Substitutions in an antibody Fv modelled against UPF0122 protein C819_02534

The target is the bacterial UPF0122 protein C819_02534: MEKIVEQGFLYDFYGELLTEHQKKIYEDVVYNDYSLTEIARENGISRQGVHDLVRRCNHILLEYENKLHLVERFMKVKENVSQIEKLSENMEITREELAEKVRVLSRQILEEL

The starting Fv, with its heavy chain (HC) and light chain (LC) each numbered sequentially, is: VH: EVQLVESGGGLVQPGGSLRLSCAASEFFSDDHSFSWVRQAPGKGLEWVSVINSQGRTGYADSVKGRFTISRDSSKNTLYLQMNSLRAEDTAVYYCARASLFLDLEYWGQGTLVTVSS VL: DIQMTQPPSPLFASVGDRVTITCRASQSIINKVAWYQQKPGKAPKLLIYKASKLRSGVPSRFSGSGSETEFTLTISSLQPDDFATYYCQQSMDDPLTFGQGTKVEIK

Computed backbone of the complex, before any changes:
């Protein structure tokens, strides 16, 4: 699921804002590839209980992202840097074209920092 | 600019199979999530399937067990294998590239699949 | 599944009108909503993400607002190019779901 990739970034930036119990279960979902059924079994709770805890964690992490935008800014910078890297490998563009494209991408990166 | 082009649609009988392809013009890397979205004639949009940047897949309940999403990074191509087709699968099928936030930023023009006797 | 509900189509408007399209989620999705524009025979086009963020290249007459369960797309001054069908979509939970669409037609 694409949610696991998004959840990994959200957890990387904001995971310290969760309780230790929430972190453990969330890490099992995101990093350790456990099913909700497996997590429920290991923790002695219902599958619905795990689902509700994960939804609550998602809500907490998304609230911080909606205020701070750190994941979005990181991804915009990463995409712009990747484009600069690909431009440096392109032997078909002129030096003037390369300079202009790198200038635009660099300015976009600075706008996010 | 990312361009996505679907192909492989056509007329097929119920119970038949089709394989849809989606070719990307620029960056079809394993770092992006891709979805198939369909639209029946005169109807709204329905999400069908996703493959994420880590290769995990998801399916709508209506297609689970019949459709398989996959990709071939060496060919910059996304696939949808559709088996056991039904009349209700008749639709235009779009491929789309999602942002990290699951918004569908880039769409192909679609390919029509018609399931009819 | 999270249901996304849009008002019945069509919505009739004239060039220059302020047009507001609503979308309601069956449960809180915070701001995990996107808006798409689709014209006949064309693929959808992303306009707004995160409820209110305008995609690069989209005219500033488009705006989005709302949170939790109620969301709106606003066109401040309708242009001839804006007659189309508009869909909201939630990305809070799988499966991703769309509203039924709201078609904006000439009055």

Every structure and change in binding described here comes from calculation, and none has been measured.

1. The first mutant combines HC Phe27→Tyr, HC Leu100→Trp and LC Met92→Tyr, and is predicted to leave binding about unchanged. In CDR-H3, Leu100 lies against target Val5, Glu6, Phe9 and Met75, whereas the larger Trp keeps only Phe9 and Met75. LC Tyr92 trades the methionine's contact with target Leu62 for a backbone hydrogen bond to target Lys3, and HC Tyr27 loses a marginal contact with target Lys86. Elsewhere, HC Asp31 gains a salt bridge to target Lys78. Gains and losses may simply cancel, and the starting design remains the current lead.

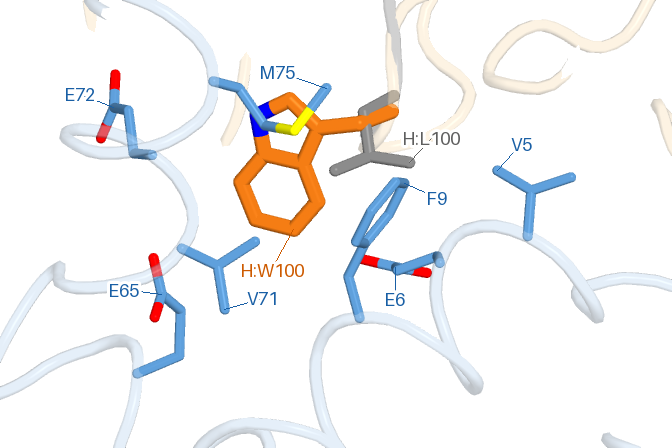
HC Leu100→Trp near target Val5, Glu6, Phe9 and Met75, with the old side chain in gray, the new one in orange and target residues in blue. Each close-up shows one of several predicted models, with close polar atoms joined by dashes; the text follows the consensus of the predictions, so the two can differ.

2. HC Asn52→Arg, on its own, is predicted to impair binding. This CDR-H2 asparagine sits against target Met1 and Glu2 and hydrogen bonds to the Met1 backbone. Arginine might seem a good partner for Glu2, but the mutant cannot be placed reliably on the target. A compact polar side chain probably suits this close approach to the backbone better than a long one.

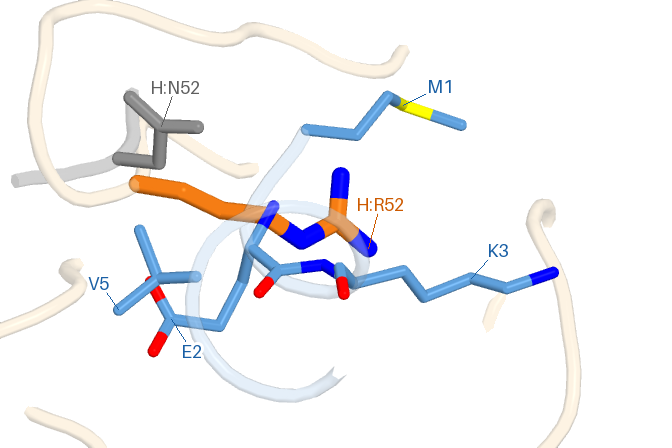
HC Asn52→Arg, with the mutant overlaid on the earlier design's pose, near target Met1, Glu2, Lys3 and Val5.

3. Pairing HC Asp31→Asn with LC Asp93→Glu is disfavored by the calculation. In the current lead, Asp31 in CDR-H1 has no persistent partner, while Asp93 in CDR-L3 forms salt bridges with target Lys3 and Arg55. Both substitutions are conservative, yet the mutant's binding mode is uncertain, leaving no contacts to explain the result. Neither is kept.

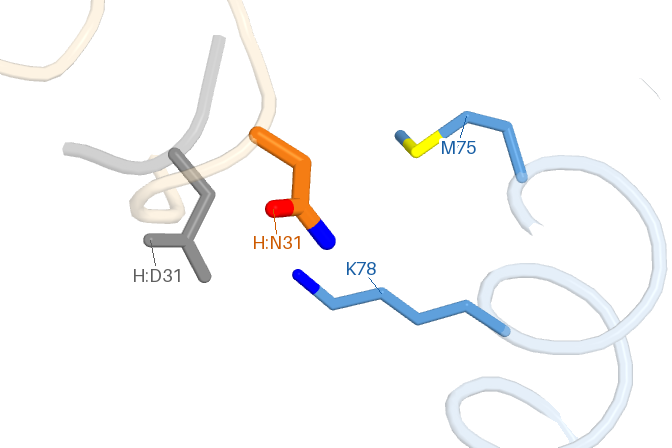
HC Asp31→Asn, with the mutant superposed on the earlier design's pose, beside target Met75 and Lys78.

4. HC Ser53→Phe together with LC Asp93→Glu is expected to reduce affinity. Ser53 in CDR-H2 only grazes target Glu2 and Val5, so the mutant adds an aromatic ring at the edge of the contact while lengthening the acid that pairs with target Lys3 and Arg55. Again no dependable complex emerges, and the mutant is dropped. Glu93 is common to this mutant and the previous one, but it is not isolated in either.

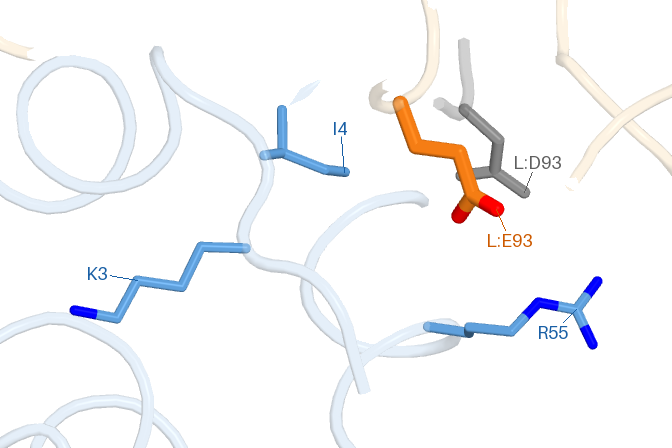
LC Asp93→Glu alongside target Lys3, Ile4 and Arg55.

5. With HC Leu102→Pro and LC Ile30→Tyr, the calculation predicts diminished binding. Leu102 in CDR-H3 touches target Glu2, and Ile30 in CDR-L1 rests on a target helix at His59 and Leu62. Proline could distort its loop, and tyrosine could be too large for the helix face, but the mutant's placement is too doubtful to test either idea. The starting design stays.

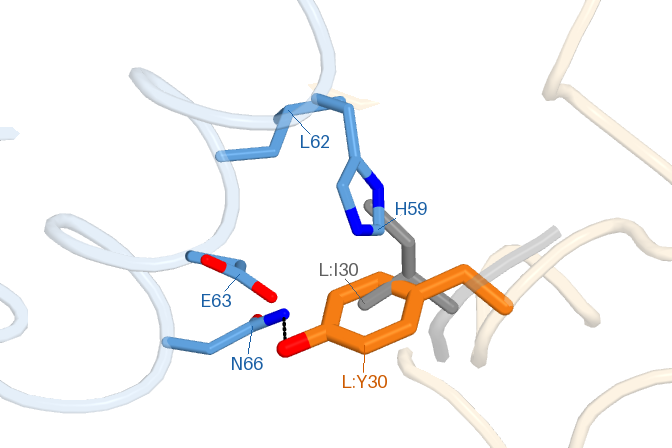
LC Ile30→Tyr next to target His59, Leu62, Glu63 and Asn66.

6. The triple mutant HC Gly58→Ser, LC Lys32→Gln and LC Asp93→Glu is predicted to improve binding. Ser58 brushes target Ile4, where glycine had no lasting contact. Gln32 stays against target Leu62 but gives up the lysine's salt bridge to target Glu6. Glu93 holds on to target Arg55, loses Lys3 and touches Met1, while HC Asp31 picks up a salt bridge to target Lys78. The contacts alone do not obviously add up to a gain, and no one substitution can be credited, although Glu93 is evidently acceptable in this company. This becomes the current lead.

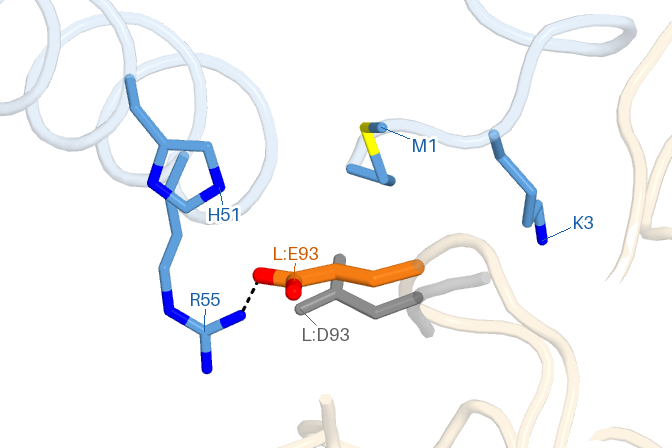
LC Asp93→Glu with target Met1, Lys3, His51 and Arg55.

7. HC Asn52→Trp with LC Asp94→Phe is predicted to diminish binding. Asn52 now lies against target Val5, and Trp extends that contact to Glu2. In CDR-L3, Asp94 skims target Glu2, Lys3 and Ile4, while Phe settles against Glu2. Several contacts appear elsewhere too, so the loss is not for want of touching the target. Crowding two aromatic rings around a charged glutamate may be costly, and Trp is the second large residue to feature in a setback at HC 52. The pair is discarded.

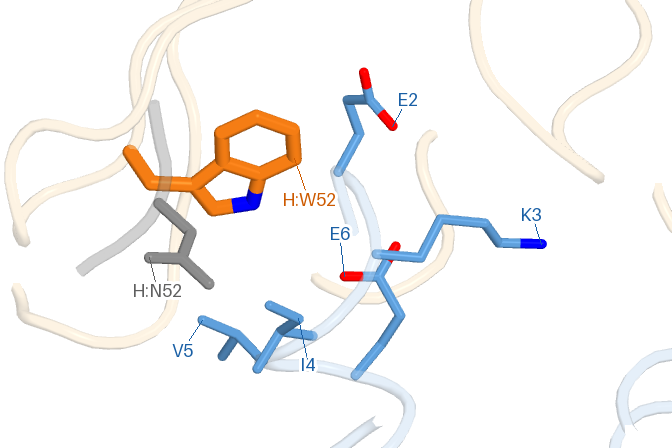
HC Asn52→Trp beside the target segment from Glu2 to Glu6.

8. HC Leu102→Val and LC Ser28→Gly together make little difference to predicted affinity. The shorter valine loses the leucine's contact with target Lys3, and glycine removes a slight touch on target Arg55 and His59. LC Lys50 also loses its salt bridge to target Glu72. These contacts seem to contribute little in this setting, and the current lead is unchanged.

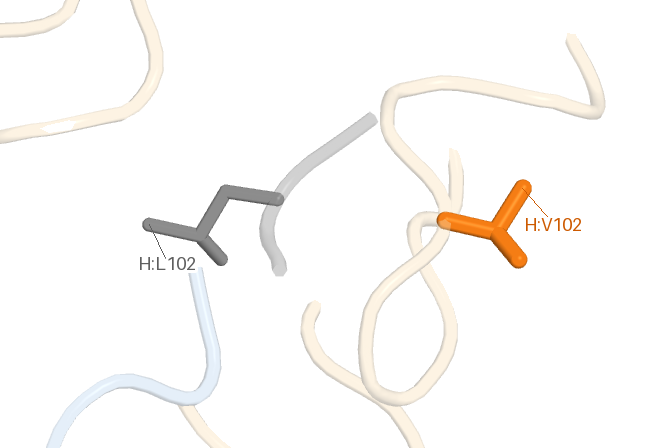
HC Leu102→Val, with the earlier binder overlaid on the new pose and no target residue near enough to draw.

9. The single substitution HC Leu100→Val is favored by the calculation. Leucine contacts target Phe9 and Met75, whereas valine keeps Met75 and exchanges Phe9 for Glu6. Hydrogen bonds also form from HC Ser33 to target Glu6 and from LC Tyr49 to target Glu72. The smaller, branched side chain may let the surrounding residues seat more closely, which is compatible with the lack of gain in the mutant carrying Trp here. Val100 is carried forward.

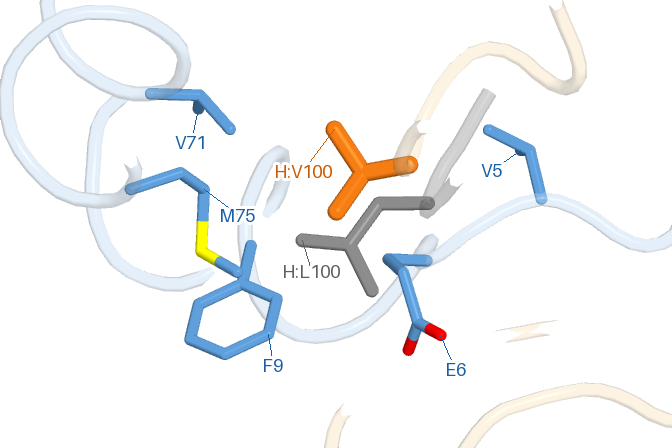
HC Leu100→Val among target Val5, Glu6, Phe9, Val71 and Met75.

10. For HC Arg56→His with HC Thr57→Ser, predicted binding is essentially the same. Arg56 in CDR-H2 only just reaches target Val29, while histidine lies against target Lys3 and hydrogen bonds to it. Neither residue at HC 57 engages the target. A new hydrogen bond to a flexible lysine may be worth little more than the bonds to water it replaces, and the pair is not adopted.

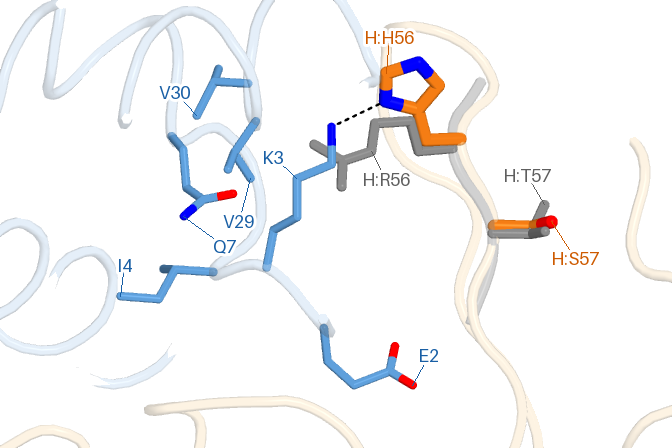
HC Arg56→His and HC Thr57→Ser near target Lys3, Ile4 and Val29.

11. Combining HC Arg56→Ala, HC Phe101→Gly and LC Gln27→Lys is expected to reduce affinity sharply. In the current lead, Phe101 in CDR-H3 nestles against target Glu65, Val71 and Glu72, whereas HC Arg56 and LC Gln27 make only glancing contacts with target Val29 and Arg55, respectively. The mutant has no trustworthy bound arrangement and is set aside. Removing the ring and loosening CDR-H3 with glycine is the likeliest cause, though it is not tested separately.

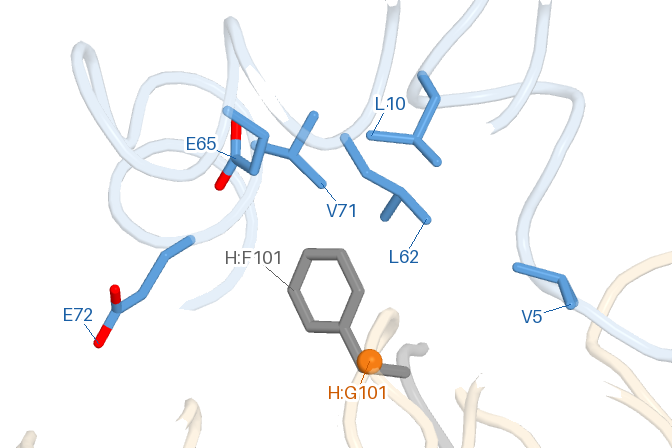
HC Phe101→Gly amid target Leu10, Leu62, Glu65, Val71 and Glu72.

12. HC Ser53→Phe plus HC Gln54→Arg is predicted to boost binding. Ser53 has been hydrogen bonding to target Glu6, and the phenylalanine instead lies against Glu6 and Phe9. Arg54 forms a salt bridge with Glu6, where glutamine had no regular partner. HC Ser33 loses its bond to Glu6, but HC Asn52 gains one to the target Ile4 backbone, HC Phe101 reaches target Leu10, and HC Arg97 pairs with target Glu79. Phe53 was part of a disfavored mutant in trial 4, so it may depend on Arg54 satisfying the glutamate, or on the substitutions adopted since. Both join the current lead.

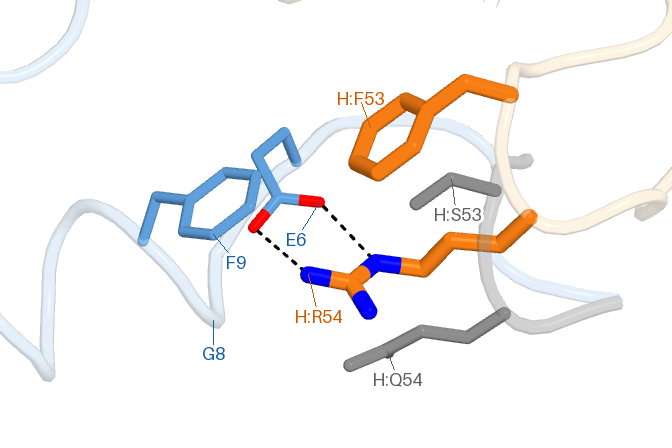
HC Ser53→Phe and HC Gln54→Arg by target Glu6, Gly8 and Phe9.

13. The mutant carrying LC Asp94→Phe and LC Leu96→Ala is strongly disfavored by the calculation. Both original CDR-L3 residues touch target Ile4. Phe94 still does, but Ala96 falls short. HC Val50 and Asn52 also let go of Ile4, and HC Arg54 leaves target Glu6 and contacts target Tyr31. The enclosure around Ile4 appears to come apart, plausibly because the leucine is missing. However, Phe94 has now appeared in two disfavored mutants and may share the blame. Neither substitution is retained.

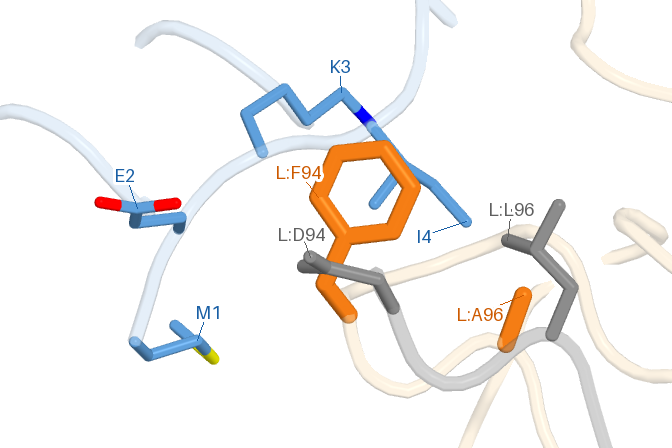
LC Asp94→Phe and LC Leu96→Ala with target Met1, Glu2, Lys3 and Ile4.

14. HC Asp31→Asn with LC Arg55→His is expected to enhance affinity. Asp31 has a salt bridge to target Lys78. Asparagine instead rests against target Met75 and Lys78 and hydrogen bonds to Lys78, including its backbone, and to Glu79 and Ser82. HC Ser29 also bonds to target Glu79, which loses its salt bridge with HC Arg97. An amide can both donate and accept hydrogen bonds, and it avoids repelling Glu79. LC 55 in CDR-L2 makes no sustained contact either way, so Asn31 is the more plausible contributor, though it is not isolated and brought no benefit alongside Glu93 in trial 3. This mutant takes over as the current lead.

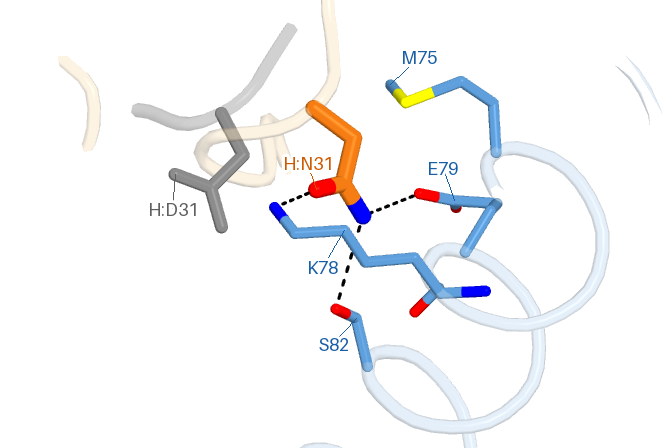
HC Asp31→Asn facing target Met75, Lys78, Glu79 and Ser82.

15. HC Ser58→Phe and LC Asn31→Asp are together predicted to impair binding severely. Phe58 keeps the serine's contact with target Ile4 and adds Lys3. LC Asp31 stays beside target Asn66 but loses the hydrogen bond, and puts a negative charge near a helix carrying target Glu63 and Glu65. In CDR-H1, HC Ser29 and Asn31 lose their bonds to target Glu79, and HC Asn31 also loses the Lys78 backbone. Either the bulk or the charge could be shifting the whole Fv, and both substitutions are left out.

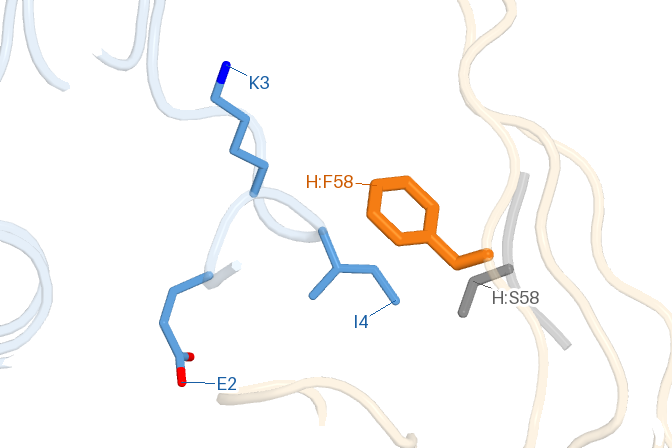
HC Ser58→Phe adjacent to target Glu2, Lys3 and Ile4.

16. HC Phe28→Ile with HC Asp103→Phe is predicted to have no appreciable effect on binding. Neither position, in CDR-H1 and CDR-H3 respectively, holds a contact with the target before or after substitution, which probably explains the indifference. The current lead stands.

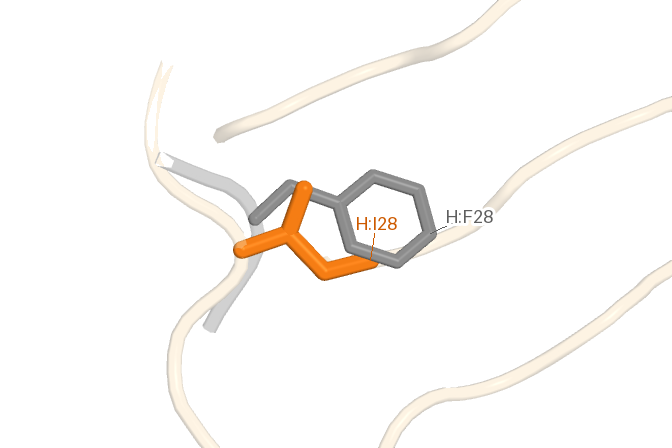
HC Phe28→Ile, with no target residue lying close enough to be shown.

The best design overall is the mutant from trial 14, which has a confidently modelled interface and is predicted to bind far better than the starting Fv. It carries HC Asp31→Asn, Ser53→Phe, Gln54→Arg, Gly58→Ser and Leu100→Val, with LC Lys32→Gln, Arg55→His and Asp93→Glu.

Its sequence is: VH: EVQLVESGGGLVQPGGSLRLSCAASEFFSDNHSFSWVRQAPGKGLEWVSVINFRGRTSYADSVKGRFTISRDSSKNTLYLQMNSLRAEDTAVYYCARASVFLDLEYWGQGTLVTVSS VL: DIQMTQPPSPLFASVGDRVTITCRASQSIINQVAWYQQKPGKAPKLLIYKASKLHSGVPSRFSGSGSETEFTLTISSLQPDDFATYYCQQSMEDPLTFGQGTKVEIK

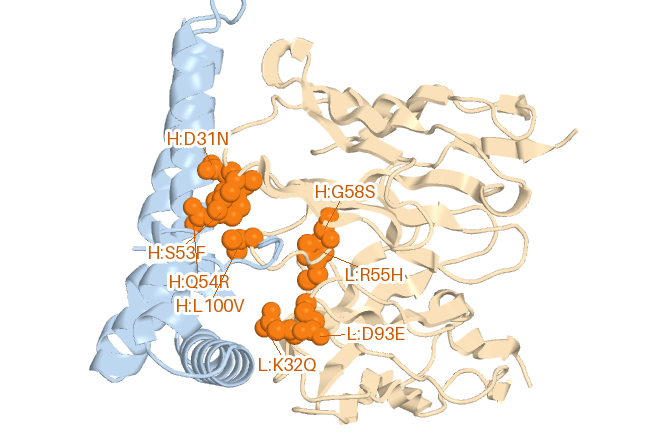
The whole final complex, with the target in pale blue, the binder in pale orange and side chains that differ from the start as orange spheres.

For this target, the predictions favor nonpolar side chains of well-matched size: Val at HC 100 against target Met75, Phe at HC 101 against target Leu10 and Val71, and Phe at HC 53 against target Phe9, accompanied by Arg at HC 54 for target Glu6. Target Ile4 is best left enclosed by HC Val50, Ser58 and Leu102 and LC Asp94 and Leu96, with a compact Asn at HC 52 bonding to its backbone. Along the target helices, the favored design offers neutral hydrogen-bonding groups, with HC Ser29 and Asn31 for the stretch from Lys78 to Ser82 and LC Asn31 for Asn66. LC Ile30 covers target Leu62, LC Lys50 pairs with target Glu65 and Glu72, and LC Glu93 pairs with target Arg55.

The predictions argue against bulky residues at HC 52, HC 58 and LC 94, stripping back HC Phe101 or LC Leu96, and an acid at LC 31. Most of these warnings come from combined substitutions, and several residues are favored in one combination but not in another, so each choice needs to be judged with its neighbors.